The target was the glutathione-regulated potassium-efflux system ancillary protein KefF, from Pseudomonadota.

Target sequence: MHALIVVAHHQPRSLTHSVATQIAEGLTQAEPANTCEIADLYAQGFQPVFGAADFAVHHREALPPADVQAEHARIDRADALVLVFPVYWWSMPALLKGWIDRVFSNGWAFDYGSDQKHIKKLQRLRVHLVGLGGADAGAFQRHGYAAAMKAQIEHGIFDYSGATVQSSTLLLESESSDPQGHLQTAYKIGVRIFPVPGGSEPAREGTRAVELIAS

Starting nanobody, numbered sequentially along the chain: DVQLVESGGGLVQPGGSLRLSCAASGRTSDIDIMGWFRQAPGKEREFIGAIYLPIGSTYYALSEKGRFTISRDNSKNTLYLQMNSLRPEDTAVYYCAAYIVIVETGKSIEYWGQGTLVTVSS

Backbone model:
């Protein structure tokens, strides 16, 4: 099985990158035949700004630009998509959100228009979300930020496209003195990305951010 | 190298149907996307639709969905365009294209066939 791990952080030595590396370690330790690719959107110089070419794709007037075609090829070869990112303003950082805007396009992620019916196209894709935030769990609960993220990201992006979010984890208080707890959690996420050979499907969604990130 | 050869063009009456073929040879296992385009006299080349070869997902231009269907041979070396309910406005040279995506650079290599003429006229 093959996983695409997308990382969206400007520093290659960040905790975000370390979390991504631990996820990769966990998935290969669980089954040595598993493979992964870490896609670092900052290092790639991915251009996040939705423009005229992307608008033409949305209206089904053109084939996606070559950079979007490349991302489609990466995802089409993967069995699981793992997004690892710092939480900025209670959401995805701009680079990752721009990647979603351009990559999860009409005609590839979903099909809408010809008969006015919405067709989901990503049912084969398993998704894992791993966000890192400095705030505590109380801050996320008191103002409904966790629920808003779930509605916008899990429902609004992935469910809309037919992809199943298998787990969603917030690693909160990420600037605390215990990065080892977050790295151990990242490793366990990696171990559980794919089904154990000869075992039952481990696809239990409902990992709560508050409960998973308590160090 | 990829070589593409279109066939199946010809004269057809309005309301008729036609199936175009595109035979691919060379580095066919490296192809990520195949598509159909057309160019009417004095007009720019127009996108019709494409197929993402790894998973076989199809993507159509909005104006052509419902009349045109893209499919492939089980060998994955031949792409088809089934055209139904043809109109005089569909008269064009039809081109097959193939794309080899270079993931590391975010670029793609484009290959084009020579085209096949479709004429819709009574």
């Amino acid at each position: 099985m093959h996983a695409l791990i997308v990382v969206a952080h400007h520093q290659p030595r960040s905790l975000t990158h370390s979390v991504a590396t631990q996820i990769a370690e966990g998935l290969t330790q669980a089954e040595p035949a598993n493979t992964c690719e870490i896609a670092d959107l900052y290092a790639q110089g991915f251009q996040p700004v939705f423009g005229a070419a992307d608008f033409a794709v949305h209206h089904r007037e053109a084939l996606p630009p070559a950079d979007v075609q490349a991302e489609h090829a990466r995802i089409d070869r993967a069995d699981a998509l793992v997004l690892v990112f710092p939480v900025y303003w209670w959401s995805m950082p701009a680079l990752l959100k721009g990647w979603i805007d351009r990559v999860f396009s009409n005609g590839w992620a979903f099909d809408y228009g010809s008969d006015q019916k919405h067709i989901k196209k990503l049912q084969r894709l398993r998704v894992h979300l791993v966000g890192l935030g400095g705030a505590d769990a109380g801050a996320f609960q008191r103002h409904g930020y966790a629920a808003a993220m779930k509605a916008q990201i899990e429902h609004g992006i992935f469910d809309y496209s037919g992809a199943t979010v298998q787990s969603s984890t917030l690693l909160l208080e990420s600037e605390s003195s215990d990065p080892q707890g977050h790295l151990q959690t990242a490793y366990k996420i990696g171990v559980r990305i794919f089904p154990v050979p000869g075992g039952s499907e481990p696809a239990r969604e409902g990992t709560r951010a508050v409960e998973l990130i308590a160090s | 190298d990829v070589q593409l050869v279109e066939s199946g063009g010809g004269l057809v009456q309005p309301g008729g149907s036609l199936r175009l073929s595109c035979a691919a040879s060379g580095r066919t296992s490296d192809i990520d996307i195949m598509g159909w385009f057309r160019q009417a006299p004095g007009k720019e080349r127009e996108f019709i639709g494409a197929i993402y070869l790894p998973i076989g997902s199809t993507y159509y231009a909005l104006s052509e969905k419902g009349r045109f269907t893209i499919s492939r041979d089980n060998s994955k070396n031949t792409l088809y365009l089934q055209m139904n309910s043809l109109r005089p406005e569909d008269t064009a040279v039809y081109y097959c294209a193939a794309y080899i995506v270079i993931v590391e650079t975010g670029k793609s290599i484009e290959y084009w066939g020579q085209g096949t003429l479709v004429t819709v006229s009574s």

All structures and effects on binding described here were inferred by computation rather than observed.

## Mutant 1: D32E+Y59W+S108A

D32E+Y59W+S108A was computed to be strongly unfavorable against the starting design. In CDR1, Glu32 kept the salt bridge to KefF Arg77. In CDR2, Trp59 lost tyrosine's hydrogen bonds to the backbone of target Val57 and Ala62, while Ala108 in CDR3, lacking a hydroxyl, lost the bond to target Gln69.

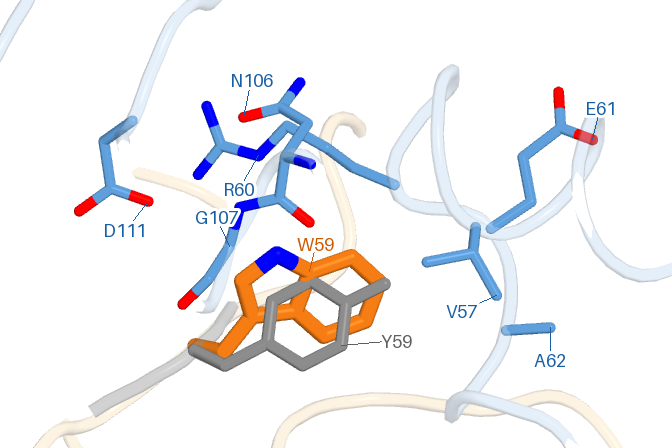
Y59W near KefF Val57, Arg60 and Ala62, with the old side chain gray, the new one orange and target residues blue. Dashes in these pictures mark polar contacts in a single prediction; the text counts only contacts that most of the models share.

## Mutant 2: D32I+Y52F

D32I+Y52F was also computed to be highly unfavorable. Ile32 traded the salt bridge for packing against KefF Gln69 and Ala73. Phe52 in CDR2 still met target Trp108 but lost tyrosine's hydrogen bond and packing with His72, suggesting a role for the hydroxyl.

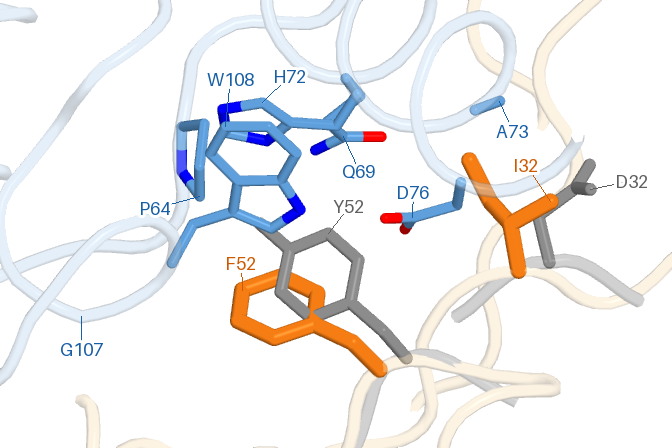
Y52F and D32I beside KefF Gln69, His72, Ala73 and Trp108.

## Mutant 3: S57Y+Y59I

The CDR2 pair S57Y+Y59I was computed to be unfavorable. Tyr57, like serine, hydrogen-bonded to KefF Lys121. Ile59 retained only target Gly107, giving up the hydrogen bonds and the packing against Arg60, Leu63 and Pro64.

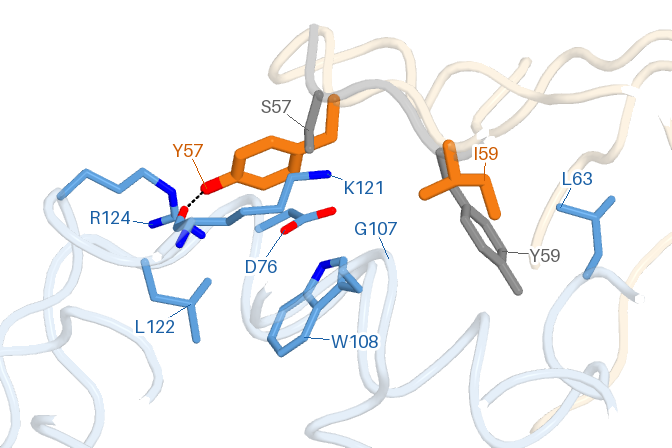
Y59I and S57Y with KefF Leu63, Gly107 and Lys121.

## Mutant 4: I55W+S57Y

A strongly unfavorable effect was computed for I55W+S57Y. Trp55 in CDR2 kept isoleucine's packing with KefF Asp76 and Arg124 and added a hydrogen bond to the Asp76 backbone. Position 57 switched its bond from target Lys121 to Trp108. These contacts did not readily explain the penalty.

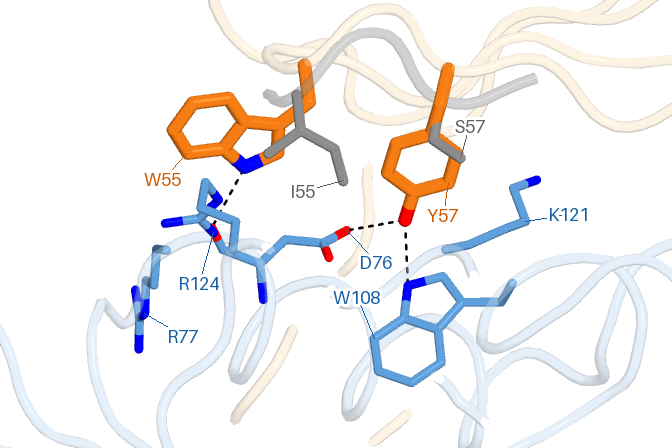
I55W and S57Y among KefF Asp76, Trp108, Lys121 and Arg124.

## Mutant 5: I55R+K107E+S108N

I55R+K107E+S108N was computed to be favorable and became the current lead. Asn108 preserved the hydrogen bond to KefF Gln69 and added packing against Ala66, which binder residue 107 only grazed before and after. Arg55 lost its packing with target Asp76 and lay near the likewise positive Arg124. Asparagine's longer reach may have helped, though it was not tested alone.

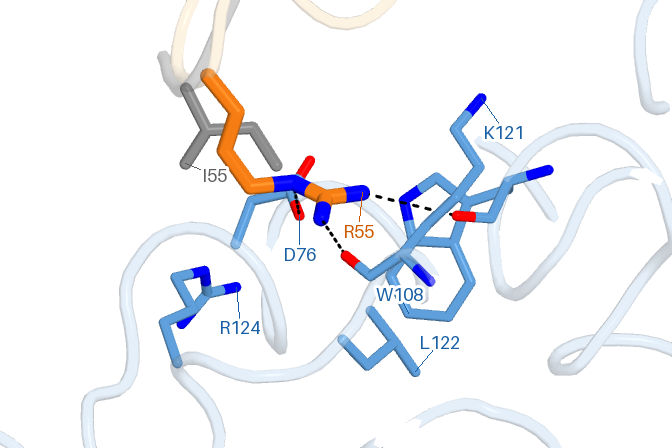
I55R near KefF Asp76 and Arg124.

## Mutant 6: P54H+Y59G

P54H+Y59G, computed to be favorable, was carried forward as well. Proline had made no stable contact, whereas His54 in CDR2 rested against KefF Asp76 and Arg77, and binder Arg55 left target Arg124. Gly59 gave up tyrosine's hydrogen bonds and packing, a loss that the changes around His54 may have outweighed.

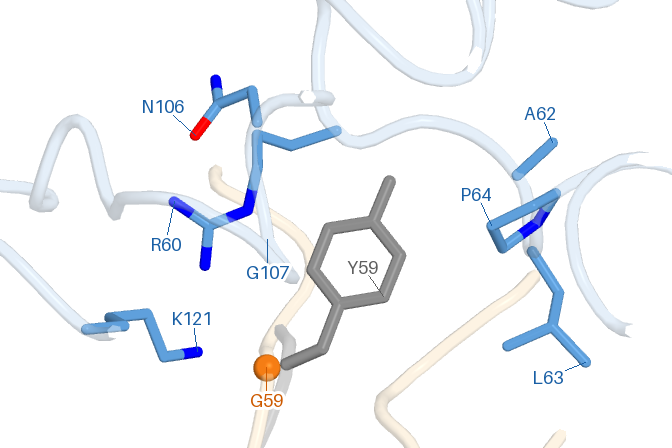
Y59G beside KefF Arg60, Ala62, Leu63 and Gly107.

## Mutant 7: R55K+V101E+N108Y

R55K+V101E+N108Y was computed to be strongly unfavorable, and no reliable binding pose emerged. In the current lead, Arg55 had formed a salt bridge with KefF Asp76, Val101 in CDR3 had packed against target Gln69 and Ala70, and binder Asn108 had bonded to that glutamine. Charging a nonpolar contact may have hurt, but the cause remained unresolved.

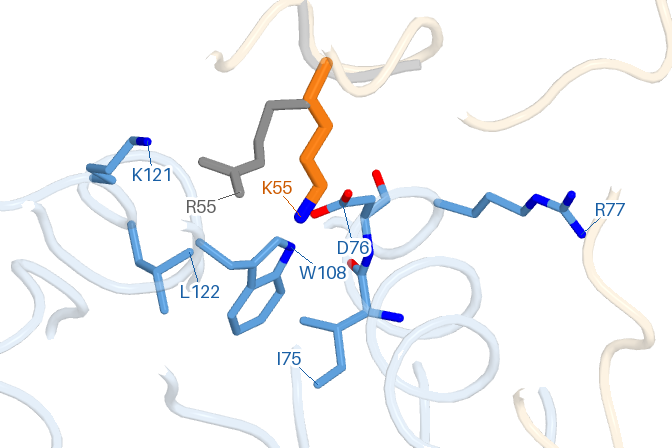
R55K overlaid on the current lead's pose, near KefF Asp76, Trp108 and Lys121.

## Mutant 8: Y52F+G106N

For Y52F+G106N, the computed effect was highly unfavorable. Phe52 again lost KefF His72. Asn106 in CDR3 gained a hydrogen bond to target Arg74 and packing with Asp67 and Ala70, but lost the backbone-to-backbone bond with Asp67, which may require glycine's conformational freedom.

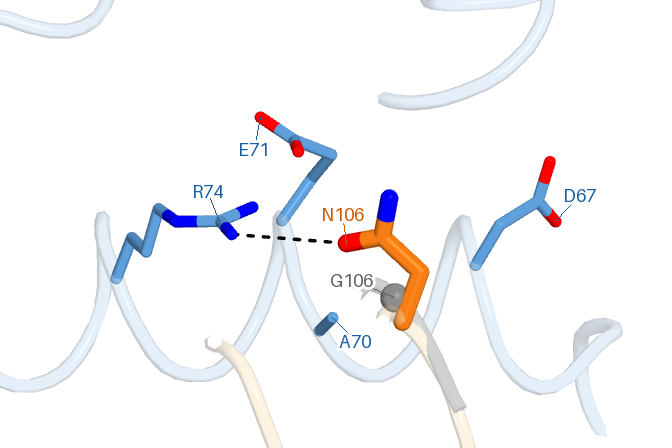
G106N with KefF Asp67, Ala70 and Arg74.

## Mutant 9: A50S+Y52F

A50S+Y52F was computed to be strongly unfavorable, and the nanobody could not be placed with confidence. Ser50 put a polar group in CDR2 where alanine had touched the hydrophobic KefF Leu63, and Phe52 lacked the hydroxyl for bonding to target His72. Either could have contributed.

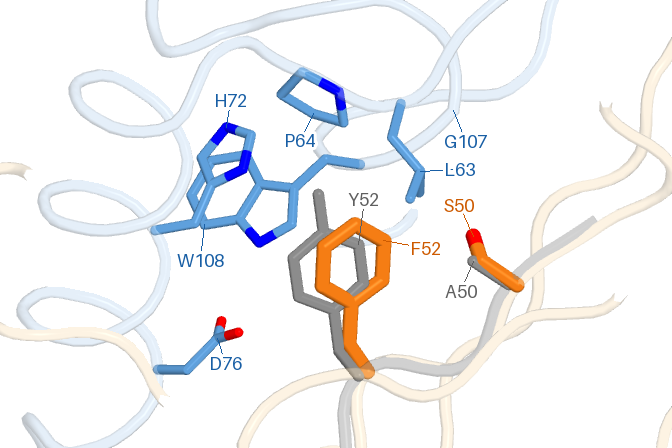
Y52F and A50S near KefF Leu63, His72 and Trp108.

## Mutant 10: Y52A+H54G

Y52A+H54G was likewise computed to be very unfavorable, with no dependable model of the complex. Removing both rings presumably stripped CDR2 of its packing against KefF His72, Trp108, Asp76 and Arg77.

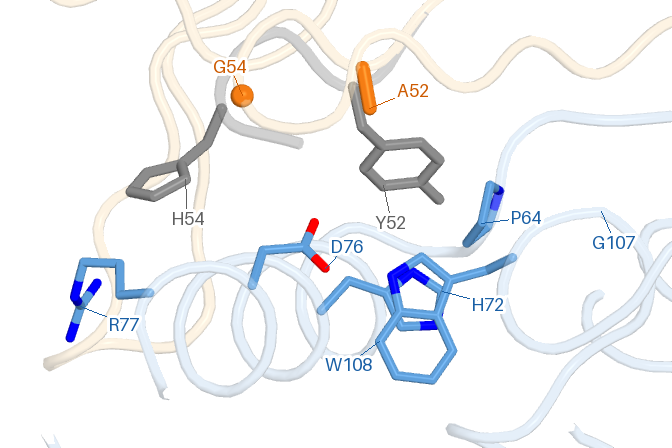
Y52A and H54G beside KefF His72, Asp76, Arg77 and Trp108.

## Mutant 11: G59Y+T105R

A favorable effect was computed for G59Y+T105R, making it the current lead. The restored Tyr59 bonded to the backbone of KefF Val57 and Ala62 and packed along the neighboring loop, now with binder His54 also in place. Binder Leu62 regained a backbone bond to target Arg60, although binder Arg55 again approached target Arg124. Neither threonine nor arginine at CDR3 position 105 made a stable contact, so tyrosine seemed the likelier contributor.

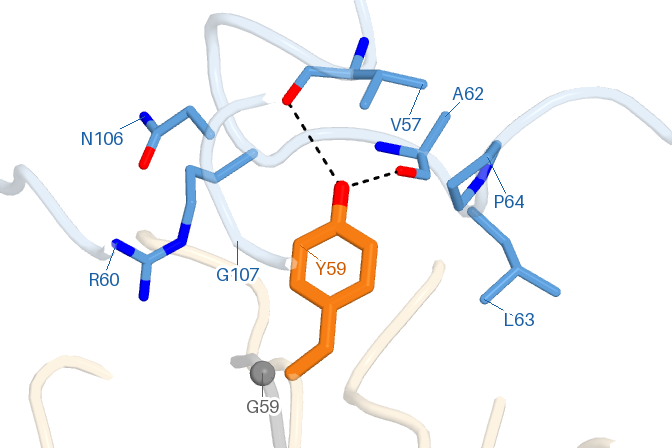
G59Y with KefF Val57, Arg60, Ala62 and Pro64.

## Mutant 12: Y52G+R55Y+T58S

Y52G+R55Y+T58S was computed to be unfavorable. Ser58 kept the backbone bond to KefF Lys121, and Tyr55 lay against target Asp76 and Arg77 without arginine's charge conflict. However, Gly52 lost target His72 and Trp108, the pose shifted, and binder His54 lost its contacts.

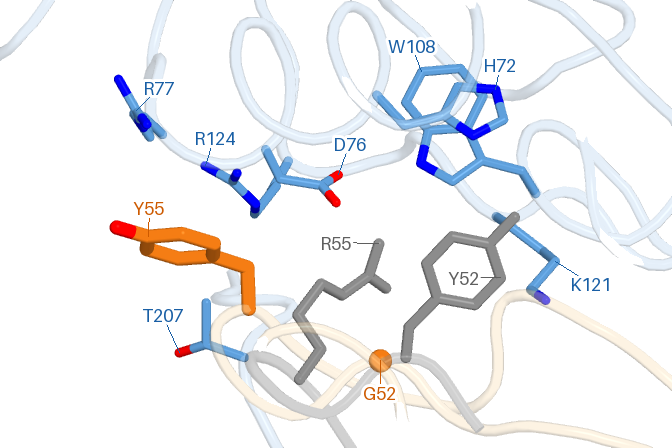
R55Y and Y52G among KefF His72, Asp76, Arg77 and Trp108.

## Mutant 13: H54A+Y99N

H54A+Y99N was computed to be highly unfavorable and left the binding pose uncertain. His54 had packed against KefF Asp76 and Arg77 and bonded to the Asp76 backbone, while Tyr99 in CDR3 had covered target Leu63. The smaller replacements probably could not supply that packing.

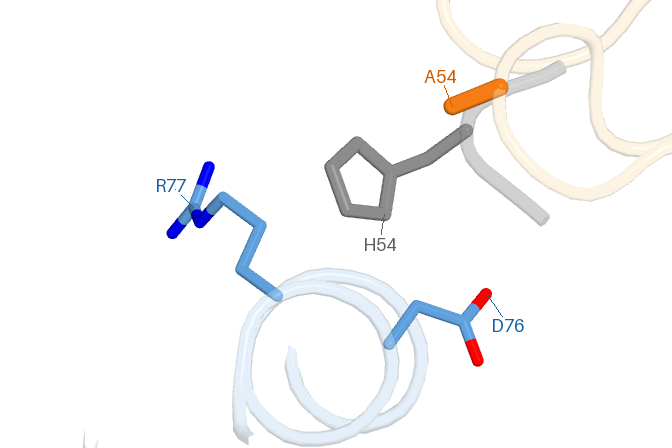
H54A superimposed on the current lead's pose, beside KefF Asp76 and Arg77.

## Mutant 14: Y52Q+R55N+T58R

The computed result for Y52Q+R55N+T58R was strongly unfavorable. Gln52 only brushed KefF His72 and Trp108, suggesting that polarity could not replace the ring, and Asn55 scarcely reached target Asp76. Arg58 kept the bond to target Lys121, as expected of a backbone interaction.

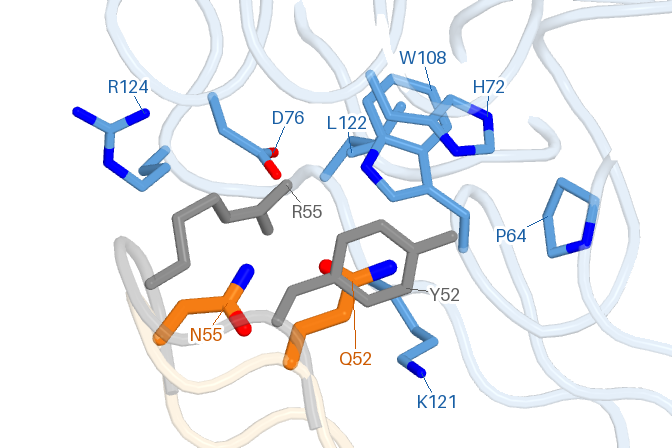
R55N and Y52Q near KefF His72, Asp76 and Trp108.

## Mutant 15: A50S+N108Y

A50S+N108Y was computed to be very unfavorable. Ser50 lost alanine's light contact with KefF Leu63, and binder Ile33 also parted from that leucine. Tyr108 still packed against target Ala66 but lost the Gln69 hydrogen bond, perhaps being too long to make it.

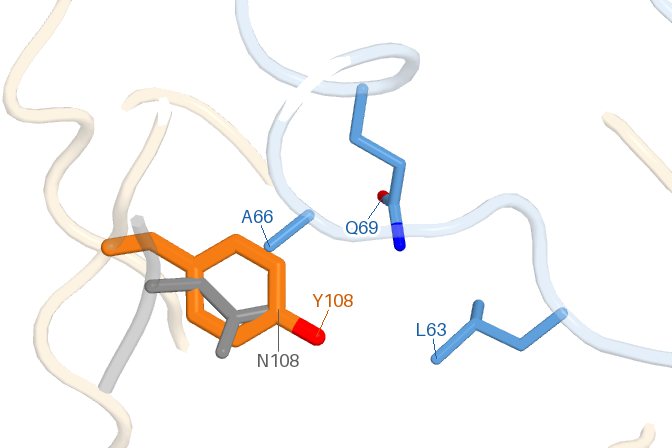
N108Y with KefF Leu63, Ala66 and Gln69.

## Mutant 16: V101L+V103D+G106I

In CDR3, V101L+V103D+G106I was computed to be strongly unfavorable. Leu101 kept KefF Gln69 but lost Ala70. Asp103 lost valine's packing with target Arg74 and formed no salt bridge despite the opposite charge. Ile106, like asparagine earlier, touched target Asp67 without the backbone bond.

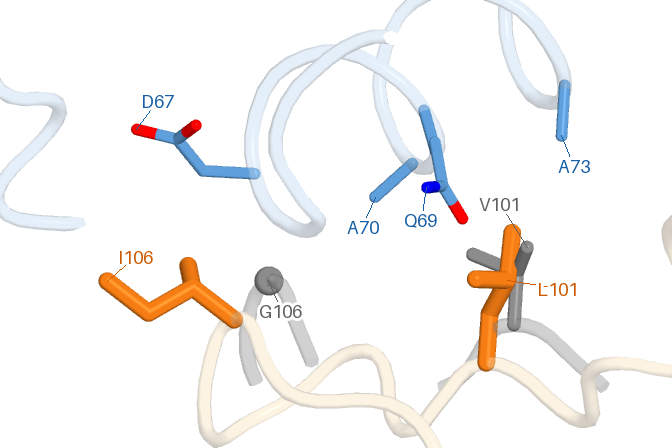
V101L and G106I beside KefF Asp67, Gln69 and Ala70.

## Mutant 17: I33L+Y59P

I33L+Y59P was computed to be unfavorable. Leu33 in CDR1 preserved the packing with KefF Leu63 and Gln69. Pro59 lost tyrosine's hydrogen bonds and merely grazed the target, and binder His54 disengaged from target Asp76 and Arg77, possibly because proline reshaped CDR2.

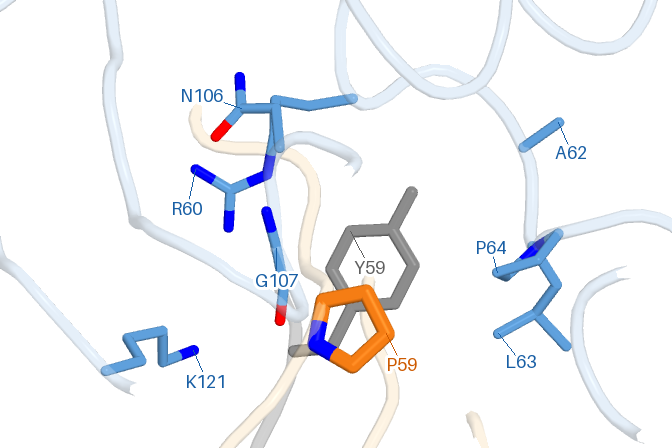
Y59P near KefF Arg60, Gly107 and Lys121.

## The final design

Mutant 11 was the best overall and was computed to be far more favorable than the start. It carried P54H+I55R+T105R+K107E+S108N, with Tyr59 restored.

Final sequence: DVQLVESGGGLVQPGGSLRLSCAASGRTSDIDIMGWFRQAPGKEREFIGAIYLHRGSTYYALSEKGRFTISRDNSKNTLYLQMNSLRPEDTAVYYCAAYIVIVERGENIEYWGQGTLVTVSS

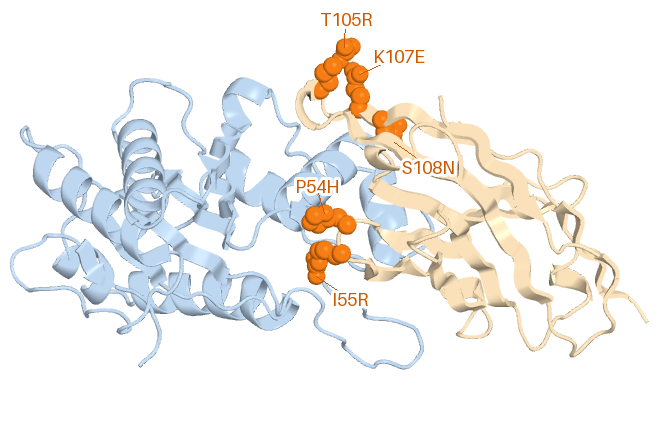
The final complex, with KefF pale blue, the nanobody pale orange and side chains that differ from the start as orange spheres.

Because substitutions always came in groups, the preferences at single positions were inferences. In CDR2, the predictions favored Tyr52, offering a ring and hydroxyl to KefF His72 and packing to Trp108, and His54 against target Asp76 and Arg77. Tyr59 suited the target loop around Ala62, although one improved mutant did without it. Arg55 was tolerated near target Arg124, and the charges at binder positions 105 and 107 had no evident role.

In CDR3, the predictions favored compact valines at 101 and 103, glycine at 106 for the backbone bond to KefF Asp67, and a small polar side chain at 108, such as asparagine, for target Gln69. Binder Ile33, Phe47 and Tyr99 supplied nonpolar and aromatic packing around target Leu63. The predictions disfavored combinations that replaced binder Tyr52, truncated His54, put serine at 50 or tyrosine at 57 or 108, or made either of those valines acidic.